# Designing a minibinder for a Microbulbifer DUF3301 protein

Let's begin with the surface our binder covers. On the target, a DUF3301 domain-containing protein from Microbulbifer, it runs from a largely hydrophobic helical stretch to a patch of strands and loops, where acidic side chains surround a methionine.

Here is the target: MYYSLGDLIWIFLLALPAWYFWAGMAAKDRVRKIVKDHCMKTGVQLLDDTVMLDRTRIKRDRHGQLRIQRRYEFEFTSTGERRYEGFAVLHGQRITQIQLSPFHLD

And here is our starting binder, 87 residues long: EMEKIYKRMKKIMKKIVSEHGTERAEEIEKRAEEIMEFIYLFFKEMERRVERRRLSRRMRRRARRNLEEYMEIFLIFALLSVKILLA

Folding the sequences together gives this model.
């Protein structure tokens, strides 16, 4: 038998942060897709791979339940020459806010 | 900075192990070193991929910090495992 009780302890405890890491990547991917769609509808282009977690908080939702609120920052461009910033707020599993900073369509 | 965090956590691990001084503690130390090194190398590769992305300086710094935080969490759980195995 190549595995012992100690091996199970290692696997179990490391699986928790691994799940947390994987869940964060999945949330980031979901946010990226939604933000990309919003940018396309607005007439700007999301700069790929610029969606980053900025802030995590615990806040009550509109139903009174405590949920993890994550704020993502991203960059977009209107003409390809200047980068503009925006943010998206994820509350639990739902995006509740997407904001684009003022930009020019020159 | 990843290297600094890794070395600090490894120092803490060795301190925890040295307080016990058993043959079992030496085996746990060897396993822990292998696991912690794997974690460090994994996140170092992730950092290298971030450096290849076309990001602004600010976004690159934030991405690197996020990776450092993830690595620190993994290393903390590895240290916890060591403490549990030595108890």
């Amino acid at each position: 038998m190549y595995y012992s009780l100690g091996d199970l302890i290692w696997i179990f405890l490391l699986a928790l942060p691994a799940w947390y890491f994987w869940a964060g990547m999945a949330a980031k991917d979901r946010v990226r897709k939604i933000v990309k769609d919003h940018c396309m509808k607005t007439g700007v282009q999301l700069l790929d791979d610029t969606v980053m977690l900025d802030r995590t908080r615990i806040k009550r939702d509109r139903h009174g339940q405590l949920r993890i609120q994550r704020r993502y920052e991203f960059e977009f461009t209107s003409t390809g020459e200047r980068r503009y910033e925006g943010f998206a707020v994820l509350h639990g599993q739902r995006i509740t806010q997407i904001q684009l900073s003022p930009f020019h369509l020159d | 900075e990843m290297e600094k965090i890794y070395k600090r956590m490894k120092k803490i691990m060795k301190k925890i192990v040295s307080e016990h001084g058993t043959e079992r503690a030496e085996e746990i130390e060897k396993r822990a070193e292998e696991i912690m090194e794997f974690i460090y190398l994994f996140f170092k590769e992730m950092e290298r991929r971030v450096e290849r992305r076309r990001l602004s300086r600010r976004m690159r710094r934030r991405a690197r910090r996020n990776l450092e935080e993830y690595m620190e969490i993994f290393l903390i759980f590895a240290l916890l495992s060591v403490k549990i195995l030595l108890a």

The binder's second and third helices lie against the hydrophobic stretch, including target W10, P17 and F21. The loop between them and the start of the third helix cover target M52 and its acidic neighbours. Every structure and binding effect we discuss is computed, and would take experiments to confirm.

## Y70P and S81P

For Y70P with S81P, the model expects binding to fall. Both sit in the binder's third helix, where Y70 rests on target Y20 and F21, and S81 on target W10. The variant cannot be placed reliably, but proline lacks a backbone amide hydrogen, so these replacements plausibly disrupt the helix.

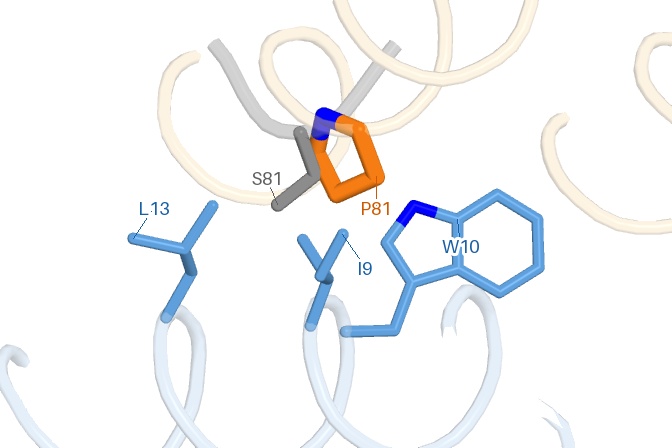
Here is S81P near target I9, W10 and L13, with the old side chain gray, the new one orange and the target's residues blue. Throughout, dashed lines are the polar contacts of just the one model drawn; the text follows the consensus of the predictions, so the two can differ.

## A32Y, L55Y and Y70F

For the A32Y, L55Y and Y70F variant, binding probably deteriorates sharply. Originally, binder A32 meets target W10, and loop residue L55 meets target T50. Tyrosines may crowd those spots, while position 70 only loses a hydroxyl, but we have no trustworthy pose to check.

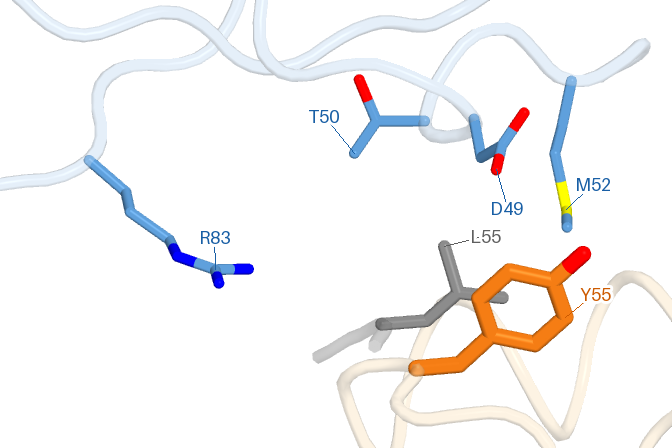
We see L55Y beside target D49, T50, M52 and R83.

## F77R, I84K and L85Q

By the model's reckoning, the F77R, I84K and L85Q variant is a far weaker binder than the start. The original third-helix residues cover target G6, I9, W10, L13, L16 and P17. The new contacts are uncertain, though two added charges seem poorly suited to such an oily surface.

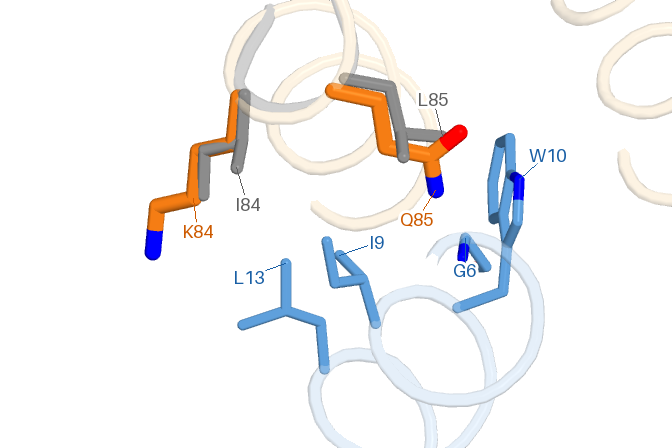
L85Q and I84K, laid onto the earlier design's pose, appear with target G6, I9, W10 and L13.

## R53P and Y70W

With R53P and Y70W, the model expects binding to drop. Binder R53 lies against target D49, close to the like charge of target K28. Proline removes that repulsion but constrains the loop, and tryptophan adds bulk at position 70. Without a dependable structure, either remains a suspect.

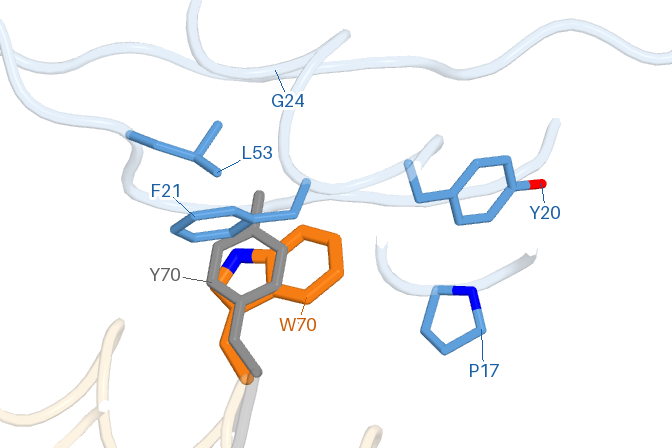
This is Y70W with target P17, Y20 and F21.

## R53H and S81M

For the R53H and S81M variant, binding probably suffers badly. Histidine shortens the side chain beside target D49, and methionine may be too long for the serine's place against target W10. That is conjecture, since the model settles on no clear arrangement.

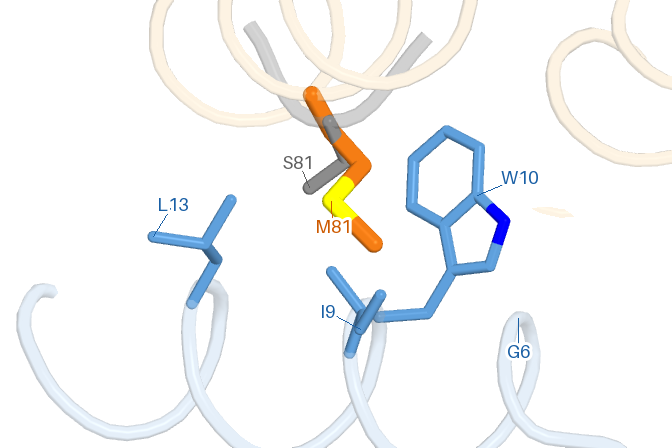
S81M appears beside target G6, I9, W10 and L13.

## F42N and F74Y

The model rates the F42N and F74Y variant a weaker binder than the start. Both binder phenylalanines touch target F21, and F74 also meets target P17 and A18. The new geometry is unresolved, but burying an amide or a hydroxyl here could be costly.

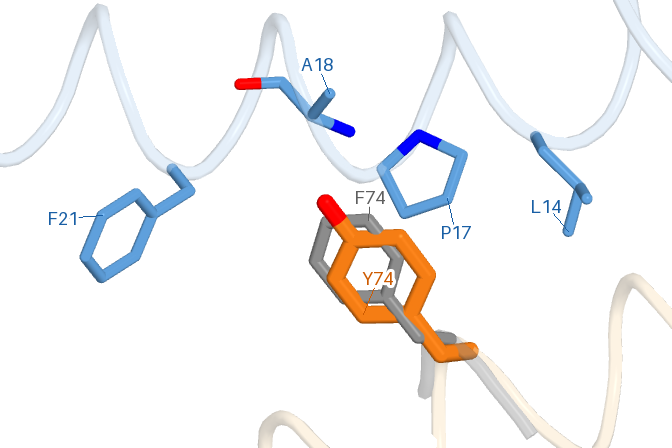
Here is F74Y among target L14, P17, A18 and F21.

## S56R and F74M

For S56R with F74M, binding is expected to fall. The binder gives up the serine that hydrogen-bonds to target E75 and a ring that lies against target F21. Either loss could matter, and we cannot tell where the new side chains settle.

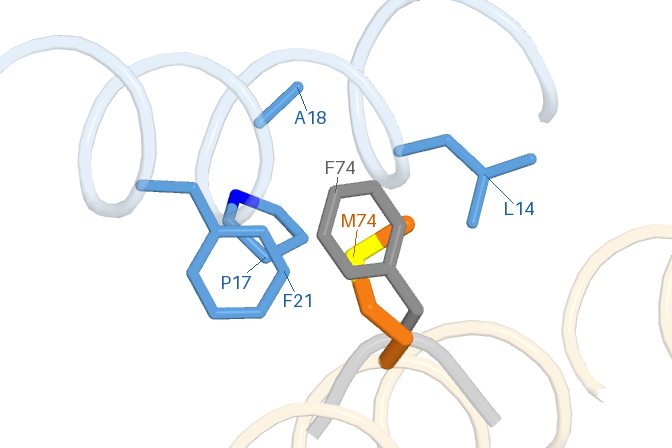
We see F74M with target L14, P17, A18 and F21.

## R58L and Y70L

With R58L and Y70L, binding probably deteriorates a great deal. Binder R58 forms salt bridges with target E73 and E85, which leucine cannot do. That is a plausible cause, although the replacement facing target Y20 and F21 comes with it, and the pose is uncertain.

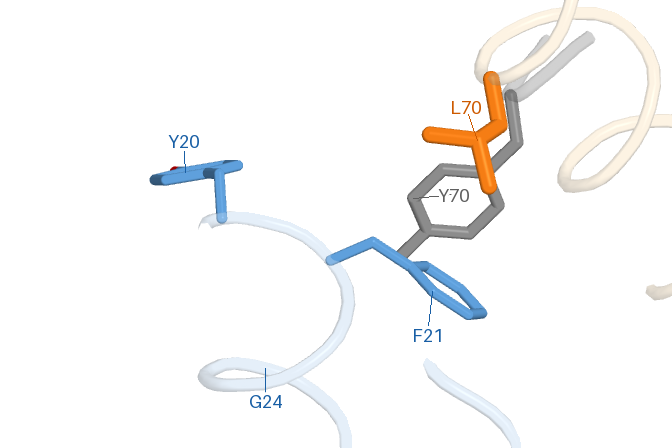
Y70L is shown near target Y20, F21 and G24.

## A32L and F43V

By the model's reckoning, the A32L and F43V variant binds more weakly than the start, which is still the best design so far. In the binder's second helix, leucine might crowd target W10, while valine might fall short of target F21. No reliable complex emerges to test either idea.

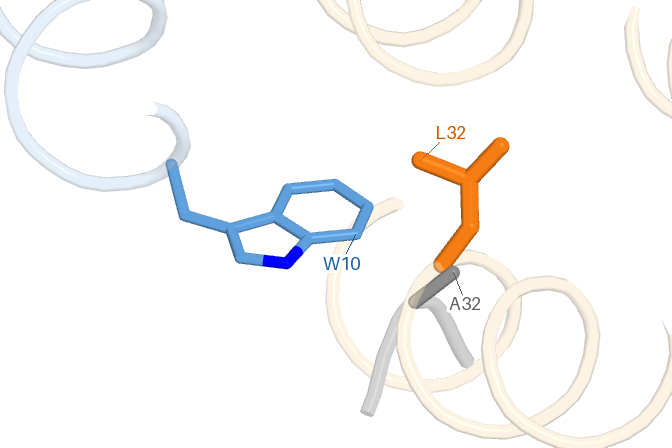
This is A32L next to target W10.

## R62L and L85Q

For R62L with L85Q, the model expects binding to rise, and both carry forward. Binder position 62 trades salt bridges with target D54 and E73 for contact with target M52, a natural partner for leucine. Binder Q85 still meets target G6 and I9 but leaves W10.

We cannot divide the credit. Still, L85Q also belonged to the much weaker F77R and I84K design, so suspicion there shifts toward those charges.

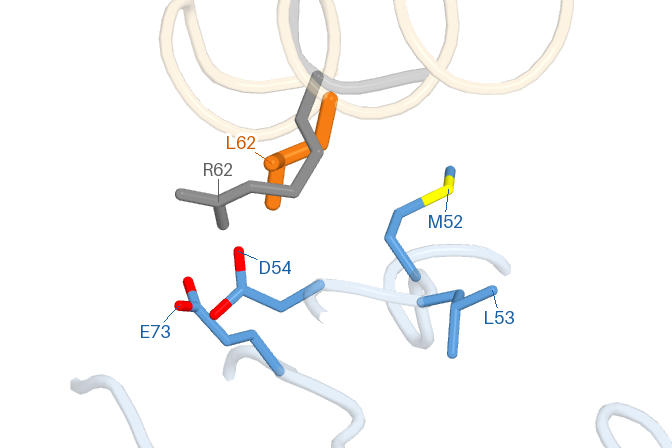
R62L appears with target M52, L53, D54 and E73.

## F38S, R58K and I73L

For the F38S, R58K and I73L variant, binding probably improves, and all three stay. In the preceding design, binder R58 pairs only with target E73, whereas lysine reaches E85 too. At binder position 73, leucine keeps target Y20 and adds P17. Position 38 has no lasting contact either way, while binder R54 gains a backbone hydrogen bond to target R83. Better charge pairing and broader packing may both contribute.

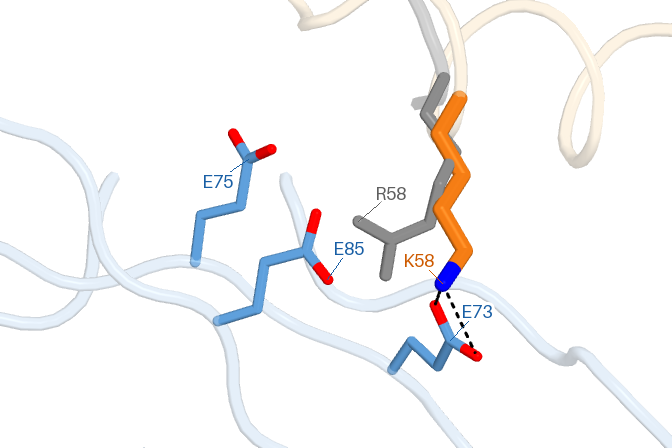
Here is R58K with target E73, E75 and E85.

## E1S and Y70N

By the model's reckoning, the E1S and Y70N variant is a stronger binder than the best design so far, and takes its place. The binder's first residue makes no persistent contact before or after. Its Y70 touches target Y20, F21 and M25, while asparagine keeps only F21. These contacts don't explain the gain, but an aromatic ring is evidently dispensable here.

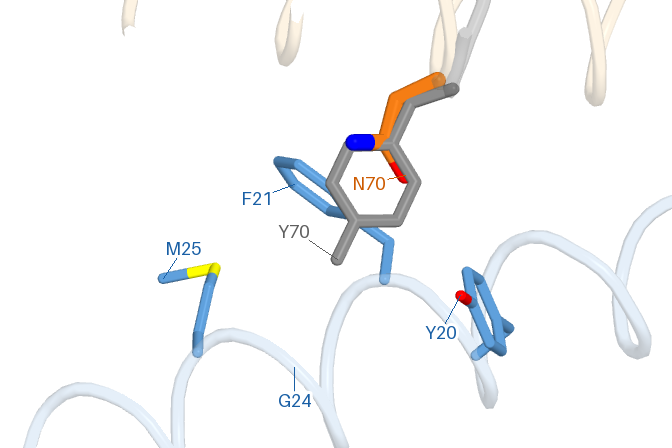
We see Y70N beside target Y20, F21, G24 and M25.

## R31S, A32G and F77L

For R31S, A32G and F77L together, the model expects binding to fall, so we leave them behind. Binder positions 31 and 32 all but let go of target W10, and position 77 keeps target P17 while losing L13 and L16. Binder M46 also leaves target F21, and binder L73 leaves target Y20. The smaller side chains seem to cover too little of this hydrophobic stretch.

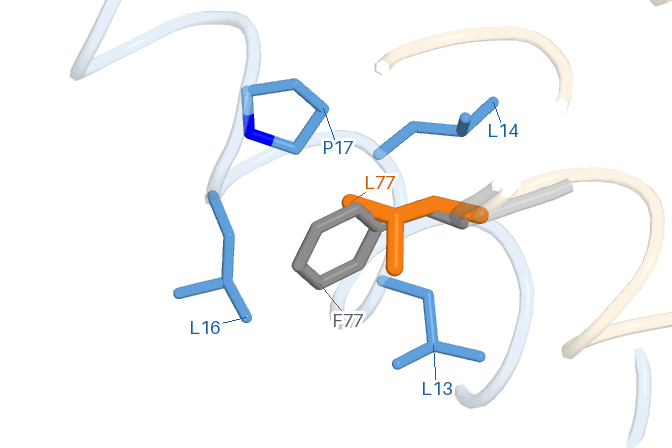
F77L is shown with target L13, L14, L16 and P17.

## R64K and S81A

For the R64K and S81A variant, binding probably persists about unchanged, and neither is kept. Binder position 64 has no regular partner on the target with either side chain. Alanine at 81 retains target W10 and adds L13, so an extra contact need not bring a gain.

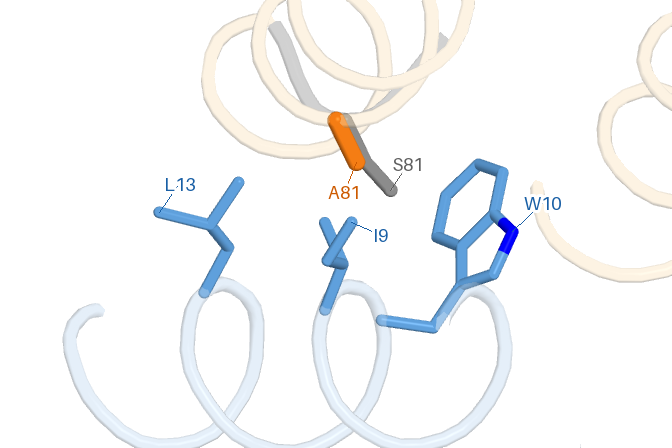
This is S81A near target I9, W10 and L13.

## L55F and L62S

The model rates the L55F and L62S variant far weaker than the best design so far. Phenylalanine in the binder's loop keeps target M52 but loses T50. Serine at 62 abandons M52 and only grazes target E73, and binder M46 leaves target F21. Thinner hydrophobic cover on M52 is a reasonable explanation.

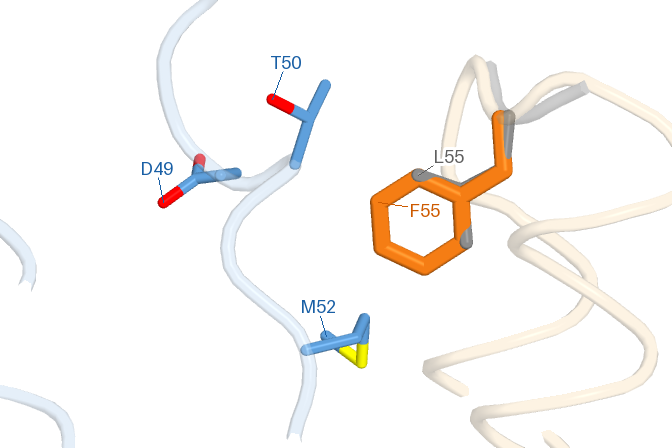
L55F appears beside target D49, T50 and M52.

## S56H and L62Y

For S56H with L62Y, binding is expected to decline. Binder position 56 exchanges its hydrogen bond to target E75 for contact with target R83. Tyrosine at 62 keeps target M52 and spreads onto D54 and E73. Meanwhile, binder L55 and M46 lose target T50 and F21, respectively. A less secure loop may outweigh the tyrosine's wider reach.

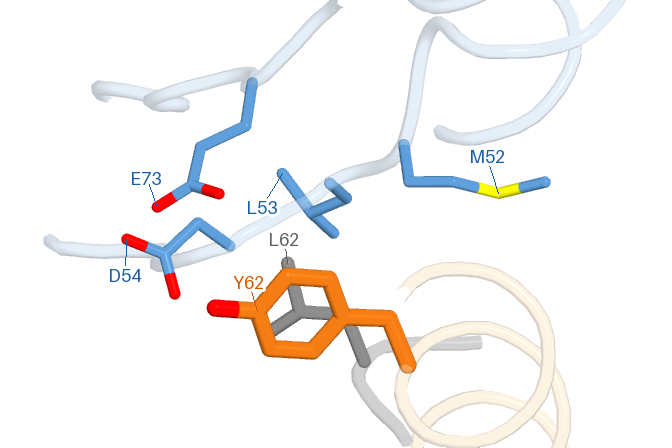
Here is L62Y with target M52, L53, D54 and E73.

## L62S and V82K

For the L62S and V82K variant, binding probably deteriorates severely. This time the serine hydrogen-bonds to target D54 and the backbone of target L53, but again leaves M52. Lysine at 82 hardly reaches target W10, where valine sat, and binder R31 and A32 lose W10 as well. Binder M46 loses target F21, though binder Q85 gains a hydrogen bond to the backbone of target G6.

The new hydrogen bonds apparently cannot repay the lost packing. Both L62S designs fare badly, but neither isolates that replacement.

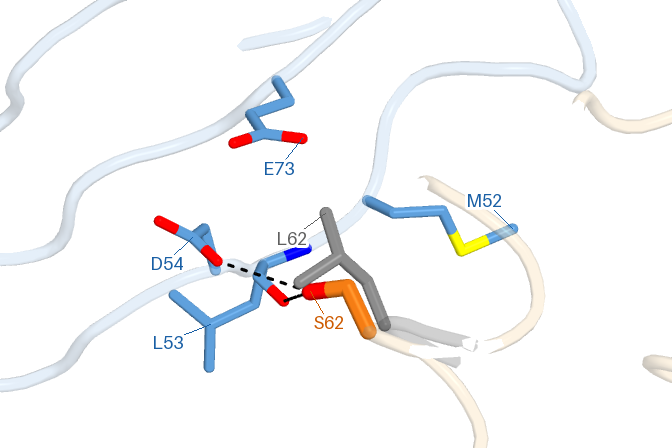
We see L62S among target M52, L53, D54 and E73.

## R53K and N66D

By the model's reckoning, the R53K and N66D variant binds more strongly than the best design so far, and both replacements stay. Binder K53 keeps target D49 without the arginine's close approach to target K28, which may ease repulsion. The gain comes even though binder position 66 loses its hydrogen bond to the backbone of target L53, now only brushing that residue. Binder M46 leaves target F21 here too, so that loss alone is a poor explanation for earlier setbacks.

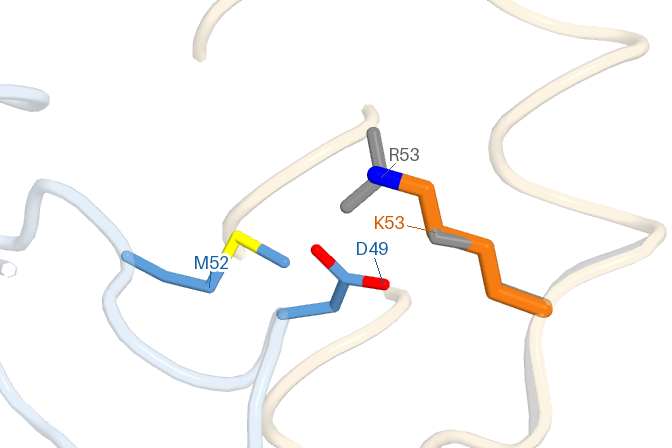
R53K is shown with target D49 and M52.

## R53K, R58K, L85Q and their companions together

That design is our overall best, predicted to bind far better than the start, with a confidently modelled interface. It carries E1S, F38S, R53K, R58K, R62L, N66D, Y70N, I73L and L85Q.

Here is its sequence: SMEKIYKRMKKIMKKIVSEHGTERAEEIEKRAEEIMESIYLFFKEMERRVERKRLSRKMRRLARRDLEENMELFLIFALLSVKIQLA

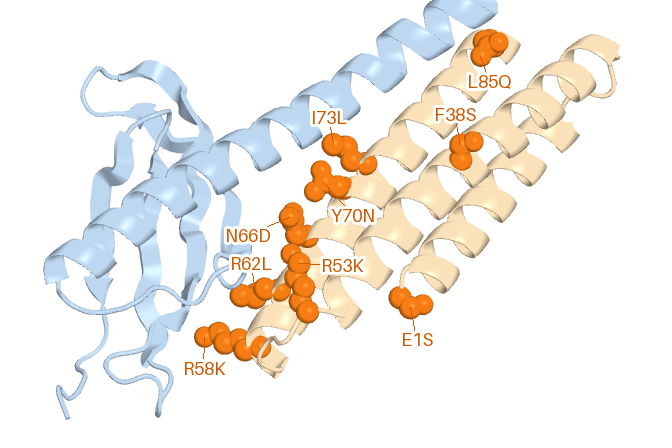
The whole final complex shows the target in pale blue and the binder in pale orange, with side chains that differ from the start as orange spheres.

So what does this target want? Replacements always come in groups here, so our reading of each position is an inference.

Along the target's helical stretch, the predictions favor broad hydrophobic cover. Binder F42, F43 and F74 gather around target F21, while binder L73 and F77 span target L13, L16, P17 and Y20. Target W10 is met by binder R31, I35 and V82, with small side chains at 32, 78 and 81. Neutral amides are acceptable at binder positions 70 and 85.

On the strands and loops, the predictions favor nonpolar side chains around target M52, supplied by binder L55, M59, L62 and A63, and polar partners for the nearby acids. Binder K58 pairs with target E73 and E85, binder R65 with target D54, and binder S56 with target E75.

They argue against prolines in the third helix, added charges on the hydrophobic face, bulky residues at binder positions 32 and 81, and giving up packing on target M52 or W10 in return for hydrogen bonds.